# Nanobody mutations against Thermocladium ATP synthase subunit F

A tyrosine on a helix was the only aromatic residue of the site examined here, on V-type ATP synthase subunit F from Thermocladium. All structures and outcomes below were predicted and assessed at the interface by computation, rather than measured.

Target sequence: MRVVTIGDDRTVTALKLLGIEGYAVKSPGDAVKLINSFLEDPDVAGIFISSSIMDGIRDYVDKVKERRRTPMLMEFPSLEGAEYKPIDYLKTLRSALGM

Starting nanobody (VHH) binder: EVQLQASGGGLVQAGGSLRLSCAASGRTSDIFVTAWFRQAPGKEREFVTAIYLMIKYTSYTDSVKGRFTISRDNAKNTVYLEMNSLKPEDTAVYYCATTEEPSVDPPDIAGLYNYWGQGTQVTVSS

The two are predicted to dock like this:
Amino acid sequence: MRVVTIGDDRTVTALKLLGIEGYAVKSPGDAVKLINSFLEDPDVAGIFISSSIMDGIRDYVDKVKERRRTPMLMEFPSLEGAEYKPIDYLKTLRSALGM
Amino acid sequence: EVQLQASGGGLVQAGGSLRLSCAASGRTSDIFVTAWFRQAPGKEREFVTAIYLMIKYTSYTDSVKGRFTISRDNAKNTVYLEMNSLKPEDTAVYYCATTEEPSVDPPDIAGLYNYWGQGTQVTVSS
């Protein structure tokens, strides 16, 4: 059972420094394709989607949540445009993910 | 079981404008993509534009970019195609099509679409 993250390039790069499985996407269409593949993966228990990506796919994610209880789909704040040092951002994210 | 009604076609002079409508009825809450295709006499059906109804994404074929705008009115379950600066080569029967499949990639392949409307004729004279 594992958790995966989807986000913009900057956010995912920072997450990878912590060993968190992350996937950078550039478009809402690419995000949807990736989520669909994870929905079919029984090993994936959670999909965390950065706010930068979620803003473009929210209705799709809401529709998925209506149809299924697993995997868990959660939004987390993106690093994009933030003034944070990456380490300060990752401390916040670890608390939100229960790590 | 989605039914589509395309309308708004007609005869216009080059440089003119038209607005096409694609009204959806039936089980419309699951429509993921609505697209416009067109077919000129003696040619293969070609992709024009698509709007994704559950994500923030639209796509246009290069030849219409900047001249055509796709939009939607969710309250009316209707997608519009605003066509400006029309050219004789835009003459075709225009079809709207939808799919419920969320993994459309890219949106320009006709086989990805489950439901098709009747066409509406657009004729652009010089």

Numbering is sequential along each chain and follows no antibody scheme. Each trial mutated the current lead, the best design so far, and was compared with it.

## Trial 1: p.Asp30Glu and p.Met54Tyr

The binder's Asp30 in CDR1 was lengthened, and Met54 in CDR2 became aromatic. Neither had assignable contacts, because the starting design could not be placed reliably on the target. The pair was predicted to be harmful. Placement stayed uncertain, leaving no structural explanation.

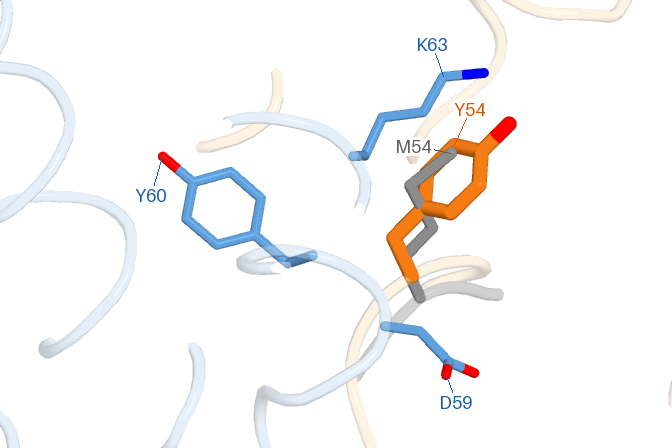
Binder mutation p.Met54Tyr, with the old side chain in gray, the new one in orange, and target Asp59, Tyr60 and Lys63 in blue. Here and below, any dashes link polar atoms that lie close in one sampled model; a bond that most other predictions lack is treated as absent in the text.

## Trial 2: p.Lys56Thr

The binder's Lys56 in CDR2, its partners unknown, became a short, neutral threonine. This too was predicted to be harmful. Without a dependable pose, lost charge and lost reach could not be told apart as causes.

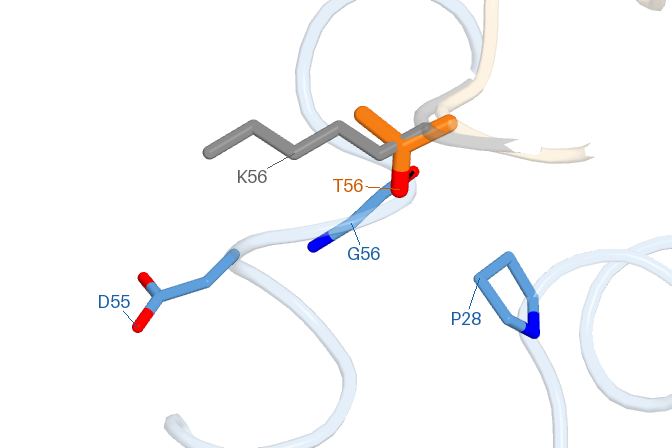
Binder mutation p.Lys56Thr beside target Pro28, Asp55 and Gly56.

## Trial 3: p.Ser29Tyr and p.Asp30Gln

In the binder's CDR1, where contacts were still undefined, Ser29 gained a ring and Asp30 lost its charge. The combination was predicted to be harmful, and no trustworthy interface emerged to show why.

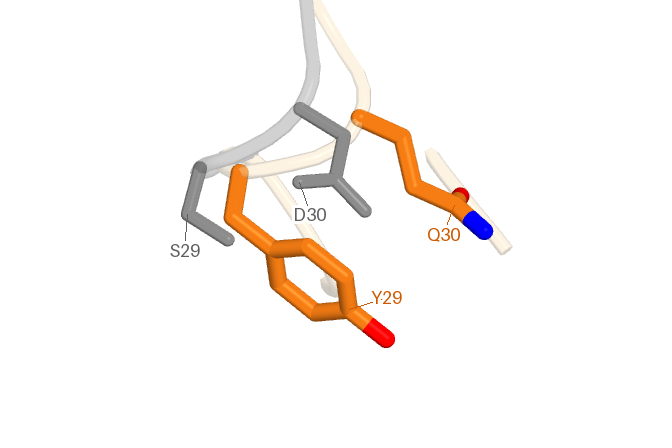
Mutations p.Ser29Tyr and p.Asp30Gln, with the old binder overlaid on the new pose and no target residue near enough to draw.

## Trial 4: p.Met54Asp and p.Pro102Val

The binder's Met54 became acidic, and Pro102 in CDR3 became valine. Neither had established partners. Predicted to be harmful, the pair left the pose unresolved and the starting design still the current lead.

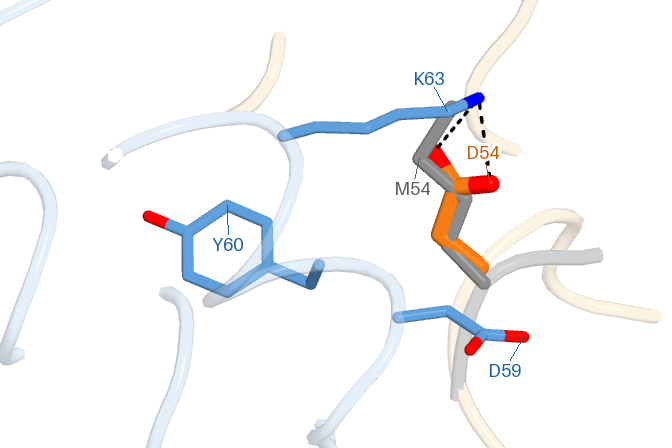
Binder mutation p.Met54Asp beside target Asp59, Tyr60 and Lys63.

## Trial 5: p.Thr99Ser and p.Pro102Phe

Two binder CDR3 residues without defined contacts changed: Thr99 lost a methyl group and Pro102 became phenylalanine. This was predicted to be very helpful, and the variant became the current lead.

A confident pose appeared. Phe102 lay against target Tyr60, Lys63, Val64 and Arg67, and its backbone hydrogen-bonded to target Asn36. The ring probably suited a surface formed by tyrosine, valine and the hydrocarbon stems of two basic residues. Ser99 made no consistent target contact, though this trial alone could not divide the credit.

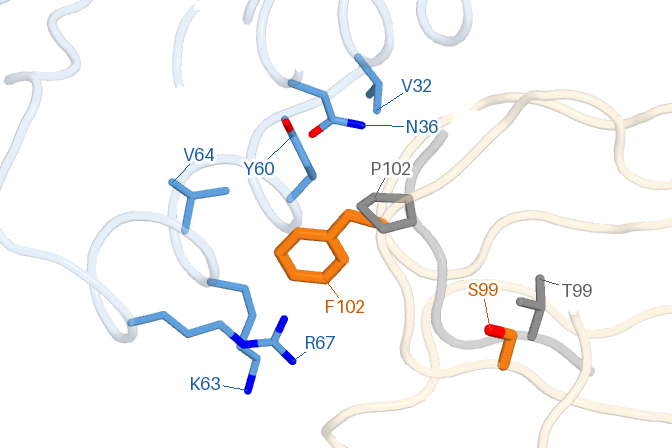
Binder mutations p.Pro102Phe and p.Thr99Ser with target Val32, Asn36, Tyr60, Lys63, Val64 and Arg67.

## Trial 6: p.Phe102Pro

The binder's Phe102, resting on target Tyr60, Lys63, Val64 and Arg67, returned to proline. The reversal was predicted to be harmful.

Proline kept only the Tyr60 contact and the backbone bond to target Asn36, supporting the value of the ring's wider coverage. This variant differed from the start only by Ser99 yet had a defined pose, suggesting that serine contributed indirectly.

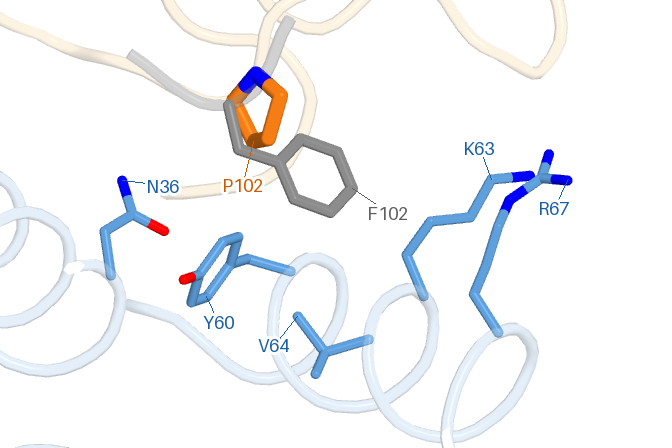
Binder mutation p.Phe102Pro with target Asn36, Tyr60, Lys63, Val64 and Arg67.

## Trial 7: p.Asp30Arg

The binder's Asp30 formed a salt bridge with target Lys63. Reversing its charge was predicted to be very harmful, and the pose became unreliable. Arginine probably replaced an attraction with repulsion near target Lys63 and Arg67.

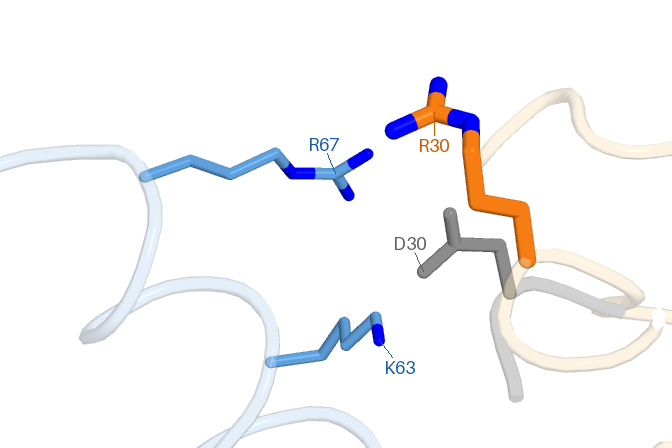
Binder mutation p.Asp30Arg beside target Lys63 and Arg67.

## Trial 8: p.Val104Glu

Glutamate replaced the binder's Val104, a CDR3 residue nestled against target Gly29, Val32 and Lys33. The mutation was predicted to be strongly harmful, with no dependable placement. Despite the nearby lysine, a carboxylate may have been too costly to strip of water against this small, nonpolar patch.

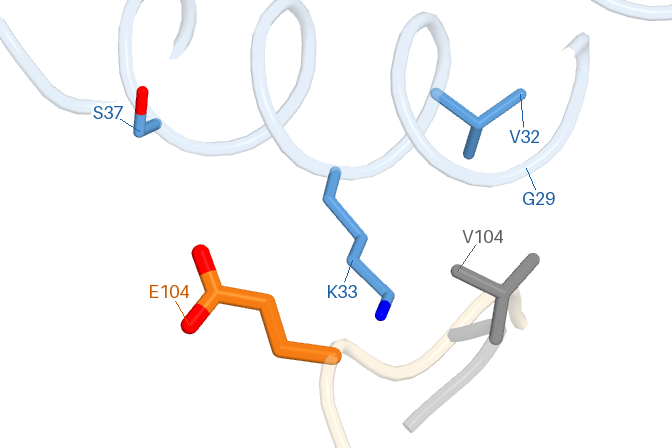
Binder mutation p.Val104Glu, overlaid on the earlier pose, with target Gly29, Val32, Lys33 and Ser37.

## Trial 9: p.Asp30Val

The binder's Asp30, the partner of target Lys63, became nonpolar valine. A very harmful effect was predicted, and the interface was no longer defined. Since neutral and positive replacements both fared badly, losing the acid was a likely common cause.

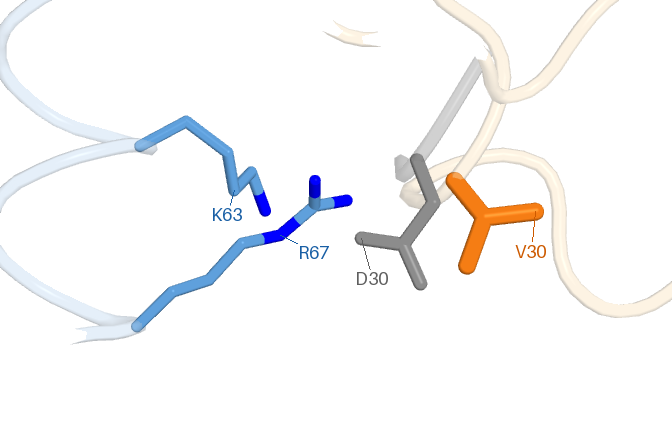
Binder mutation p.Asp30Val, overlaid on the earlier pose, with target Lys63 and Arg67.

## Trial 10: p.Ile55Trp and p.Val104Ala

The binder's Ile55, seated among target Pro28, Val32, Ile57 and Tyr60, was enlarged, while Val104, against target Gly29, Val32 and Lys33, was trimmed. Together they were predicted to be very harmful. No reliable pose remained. Tryptophan may have crowded one hydrophobic patch, or alanine underfilled the other.

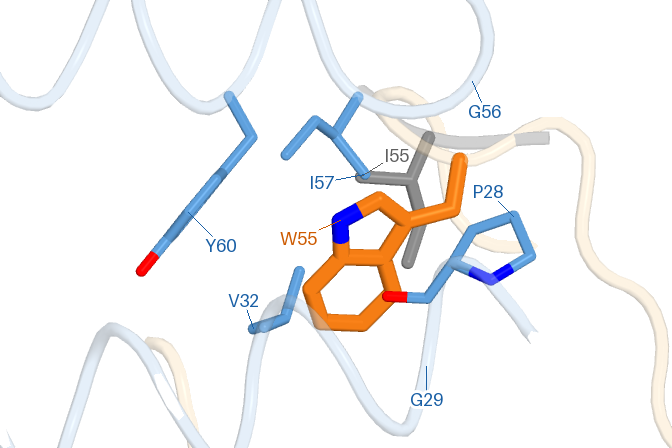
Binder mutation p.Ile55Trp, overlaid on the earlier pose, with target Pro28, Gly29, Val32, Gly56, Ile57 and Tyr60.

## Trial 11: p.Phe32Ile and p.Ser103Lys

The binder's Phe32 in CDR1 leaned on target Tyr60, and Ser103 grazed target Asn36. Changing them to isoleucine and lysine was predicted to be severely harmful, and placement became uncertain. Lost ring-to-ring contact or added positive charge near a basic surface could have been responsible.

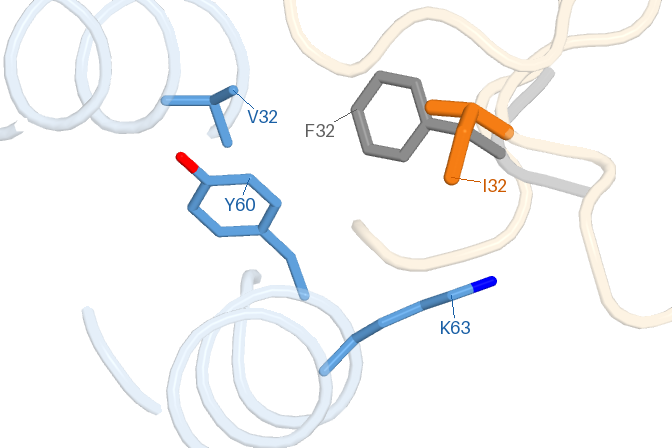
Binder mutation p.Phe32Ile with target Val32, Tyr60 and Lys63.

## Trial 12: p.Phe32Tyr and p.Ile55Tyr

Tyrosines replaced the binder's Phe32 and Ile55, both of which touched target Tyr60. The pair was predicted to be very harmful, and new contacts could not be assigned. This snug region may have lacked room for a larger residue at 55, or partners for the added hydroxyls.

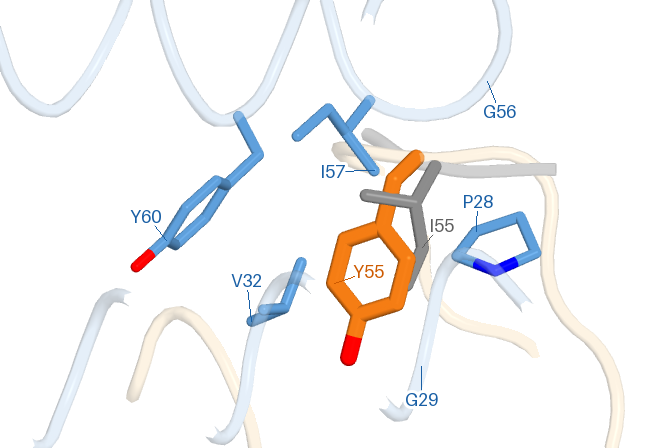
Binder mutation p.Ile55Tyr with target Pro28, Gly29, Val32, Gly56, Ile57 and Tyr60.

## Trial 13: p.Phe32Ala and p.Phe102Leu

Both binder phenylalanines touching target Tyr60 became aliphatic. The result was predicted to be strongly harmful, with no settled pose. The smaller side chains probably covered the tyrosine and its neighbours less fully, although their individual costs were not separated.

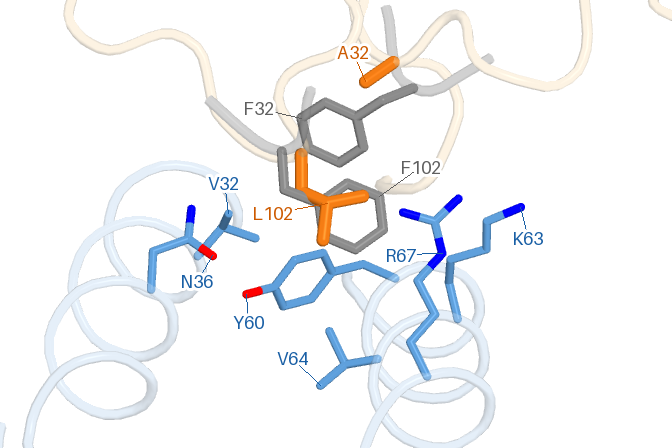
Binder mutations p.Phe102Leu and p.Phe32Ala with target Val32, Asn36, Tyr60, Lys63, Val64 and Arg67.

## Trial 14: p.Met54Leu and p.Tyr57Phe

The binder's Met54 lay along target Asp59, Tyr60 and Lys63, sharing a backbone hydrogen bond with Tyr60, while its Tyr57 met target Gly29. Substituting leucine and phenylalanine was predicted to be very harmful. Confidence in the pose was lost despite the conservative chemistry. Branched leucine may have fitted worse than flexible methionine, or the tyrosine hydroxyl may have mattered.

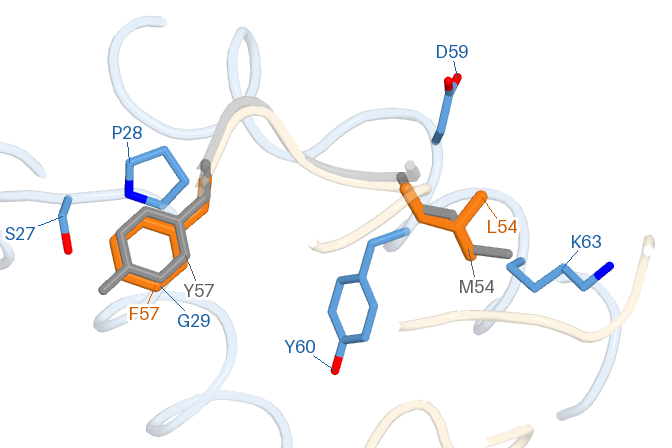
Binder mutations p.Met54Leu and p.Tyr57Phe with target Ser27, Pro28, Gly29, Asp59, Tyr60 and Lys63.

## Trial 15: p.Ser29Leu and p.Val104Thr

Leucine replaced the binder's Ser29, which brushed target Lys63, and threonine replaced Val104, on target Gly29, Val32 and Lys33. These mutations were predicted to be highly harmful and left the pose unresolved. Threonine resembles valine in shape, so its polarity was a possible cause, as was leucine's bulk.

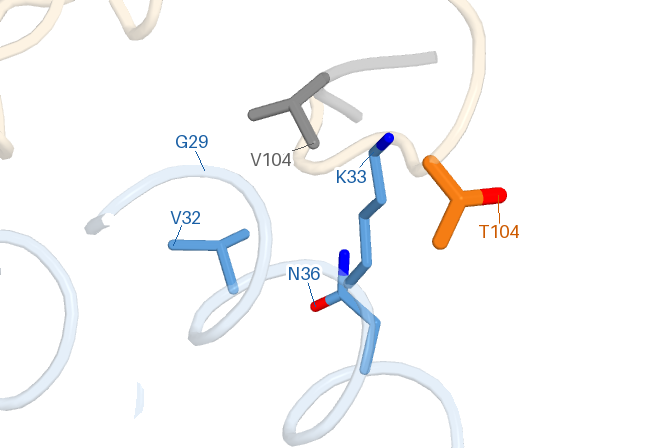
Binder mutation p.Val104Thr, overlaid on the earlier pose, with target Gly29, Val32, Lys33 and Asn36.

## Trial 16: p.Ile31Val and p.Val33Ala

The binder's Ile31 and Val33 in CDR1, neither consistently touching the target, were made smaller. This was predicted to be helpful, and both mutations joined the current lead.

The new residues also lacked steady contacts, but binder Asp30 gained a salt bridge with target Arg67. Smaller side chains may have let the loop settle differently.

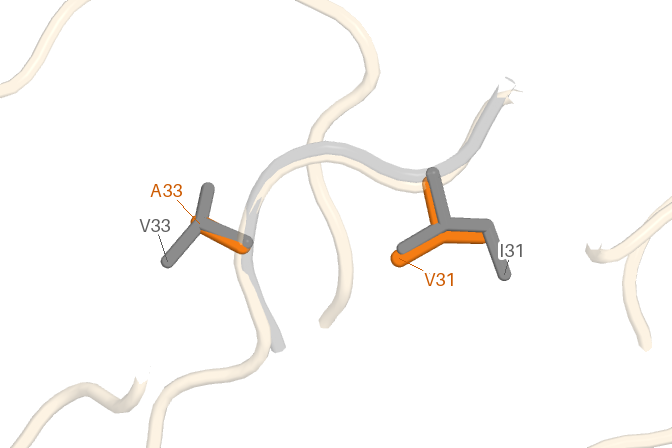
Binder mutations p.Ile31Val and p.Val33Ala, with no target residue near enough to draw.

## Trial 17: p.Tyr113Glu

The binder's Tyr113, a CDR3 residue with no persistent target contact, became glutamate. Predicted to be helpful, the mutation was carried into the current lead.

Glu113 found no stable partner on the target either. Elsewhere, binder Asp30 lost its bridge to target Arg67, and binder Asp105 loosened against target Lys33. The contacts did not explain the gain, though added negative charge might have suited the site's basic residues at a distance.

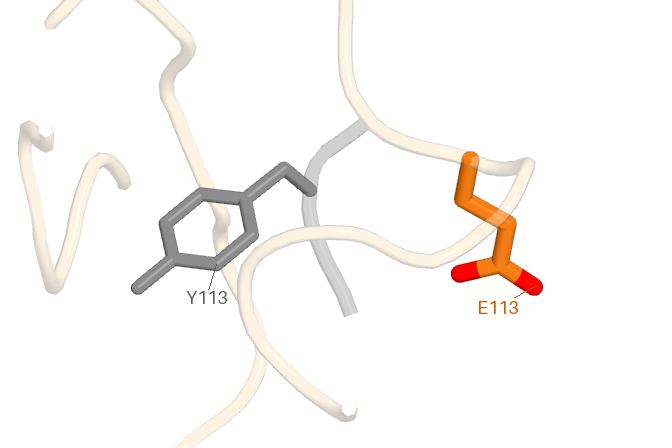
Mutation p.Tyr113Glu, with the old binder overlaid on the new pose and no target residue near enough to draw.

## Trial 18: p.Tyr57Thr and p.Asp105Asn

The binder's Tyr57, now covering target Ser27, Pro28 and Gly29, was shortened, and Asp105, lightly touching target Lys33, was neutralised. The pair was predicted to be very harmful.

Thr57 only skimmed Pro28, while Asn105 kept the faint Lys33 contact. Binder Lys56 lost its salt bridge with target Asp55, and binder Val104 slipped off target Val32. Removing the ring may have unsettled the wider interface, though the lost charge could also have contributed.

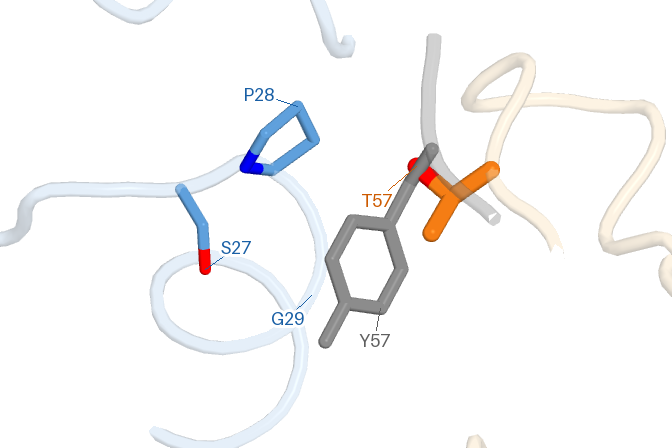
Binder mutation p.Tyr57Thr beside target Ser27, Pro28 and Gly29.

## Trial 19: p.Tyr57Thr and p.Val104Ile

Threonine again replaced the binder's Tyr57 over target Ser27 to Gly29, while Val104, against target Val32 and Lys33, grew by one carbon. A harmful effect was predicted.

Thr57 barely reached target Pro28 and Gly29, and Ile104 touched target Gly29 and Lys33 but not Val32. Binder Asp30 regained its bridge to target Arg67 without offsetting the loss. The missing tyrosine was a plausible cause in both threonine variants, but was never tested alone.

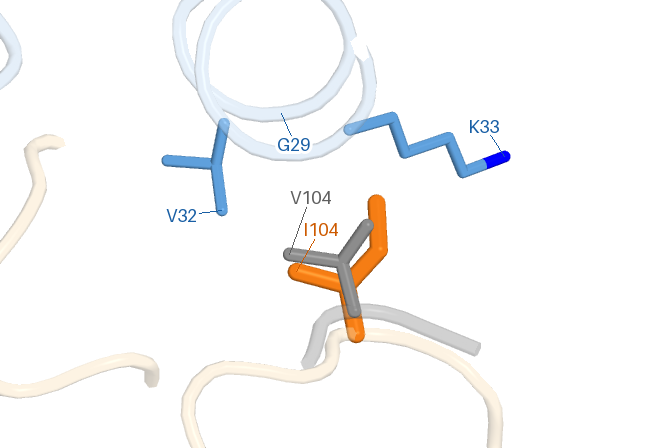
Binder mutation p.Val104Ile beside target Gly29, Val32 and Lys33.

## The final design and what the target wanted

The best design came from trial 17 and carried p.Ile31Val, p.Val33Ala, p.Thr99Ser, p.Pro102Phe and p.Tyr113Glu. It was predicted to be far better than the start, with a confidently modelled interface.

Final sequence: EVQLQASGGGLVQAGGSLRLSCAASGRTSDVFATAWFRQAPGKEREFVTAIYLMIKYTSYTDSVKGRFTISRDNAKNTVYLEMNSLKPEDTAVYYCATSEEFSVDPPDIAGLENYWGQGTQVTVSS

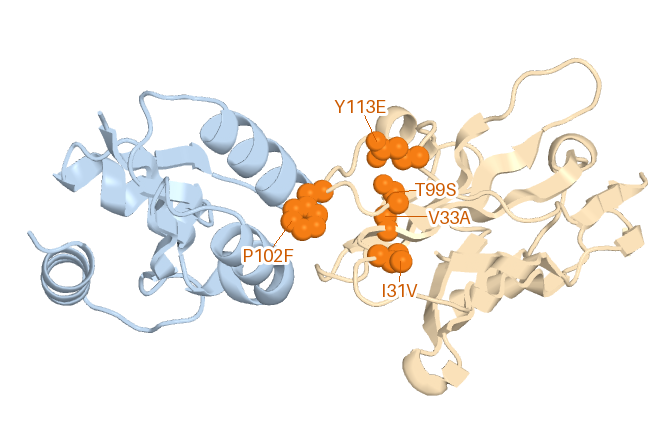
The final complex, with the target pale blue, the binder pale orange and side chains that differ from the start as orange spheres.

The predictions favored surrounding target Tyr60 with hydrophobic binder residues: phenylalanines at 32 and 102, a flexible methionine at 54 and isoleucine at 55. Beside this core, they favored a compact, nonpolar Val104 against target Val32 and Lys33, and a broad Tyr57 over target Ser27 to Gly29. Complementary charges paired binder Asp30 with target Lys63 and binder Lys56 with target Asp55. The binder's backbone at 54, 56 and 102 hydrogen-bonded to target Tyr60, Gly56 and Asn36, respectively. Away from these contacts, smaller residues at 31 and 33 together, serine at 99 and glutamate at 113 were favored.

The clearest predicted liabilities in the binder were removing the acid at 30, putting proline at 102 or threonine at 56, and placing an acid at 104. Bulky aromatics at 55 and replacements at 32, 54 and 57 were also disfavored, but only in paired mutations, so those warnings were less certain.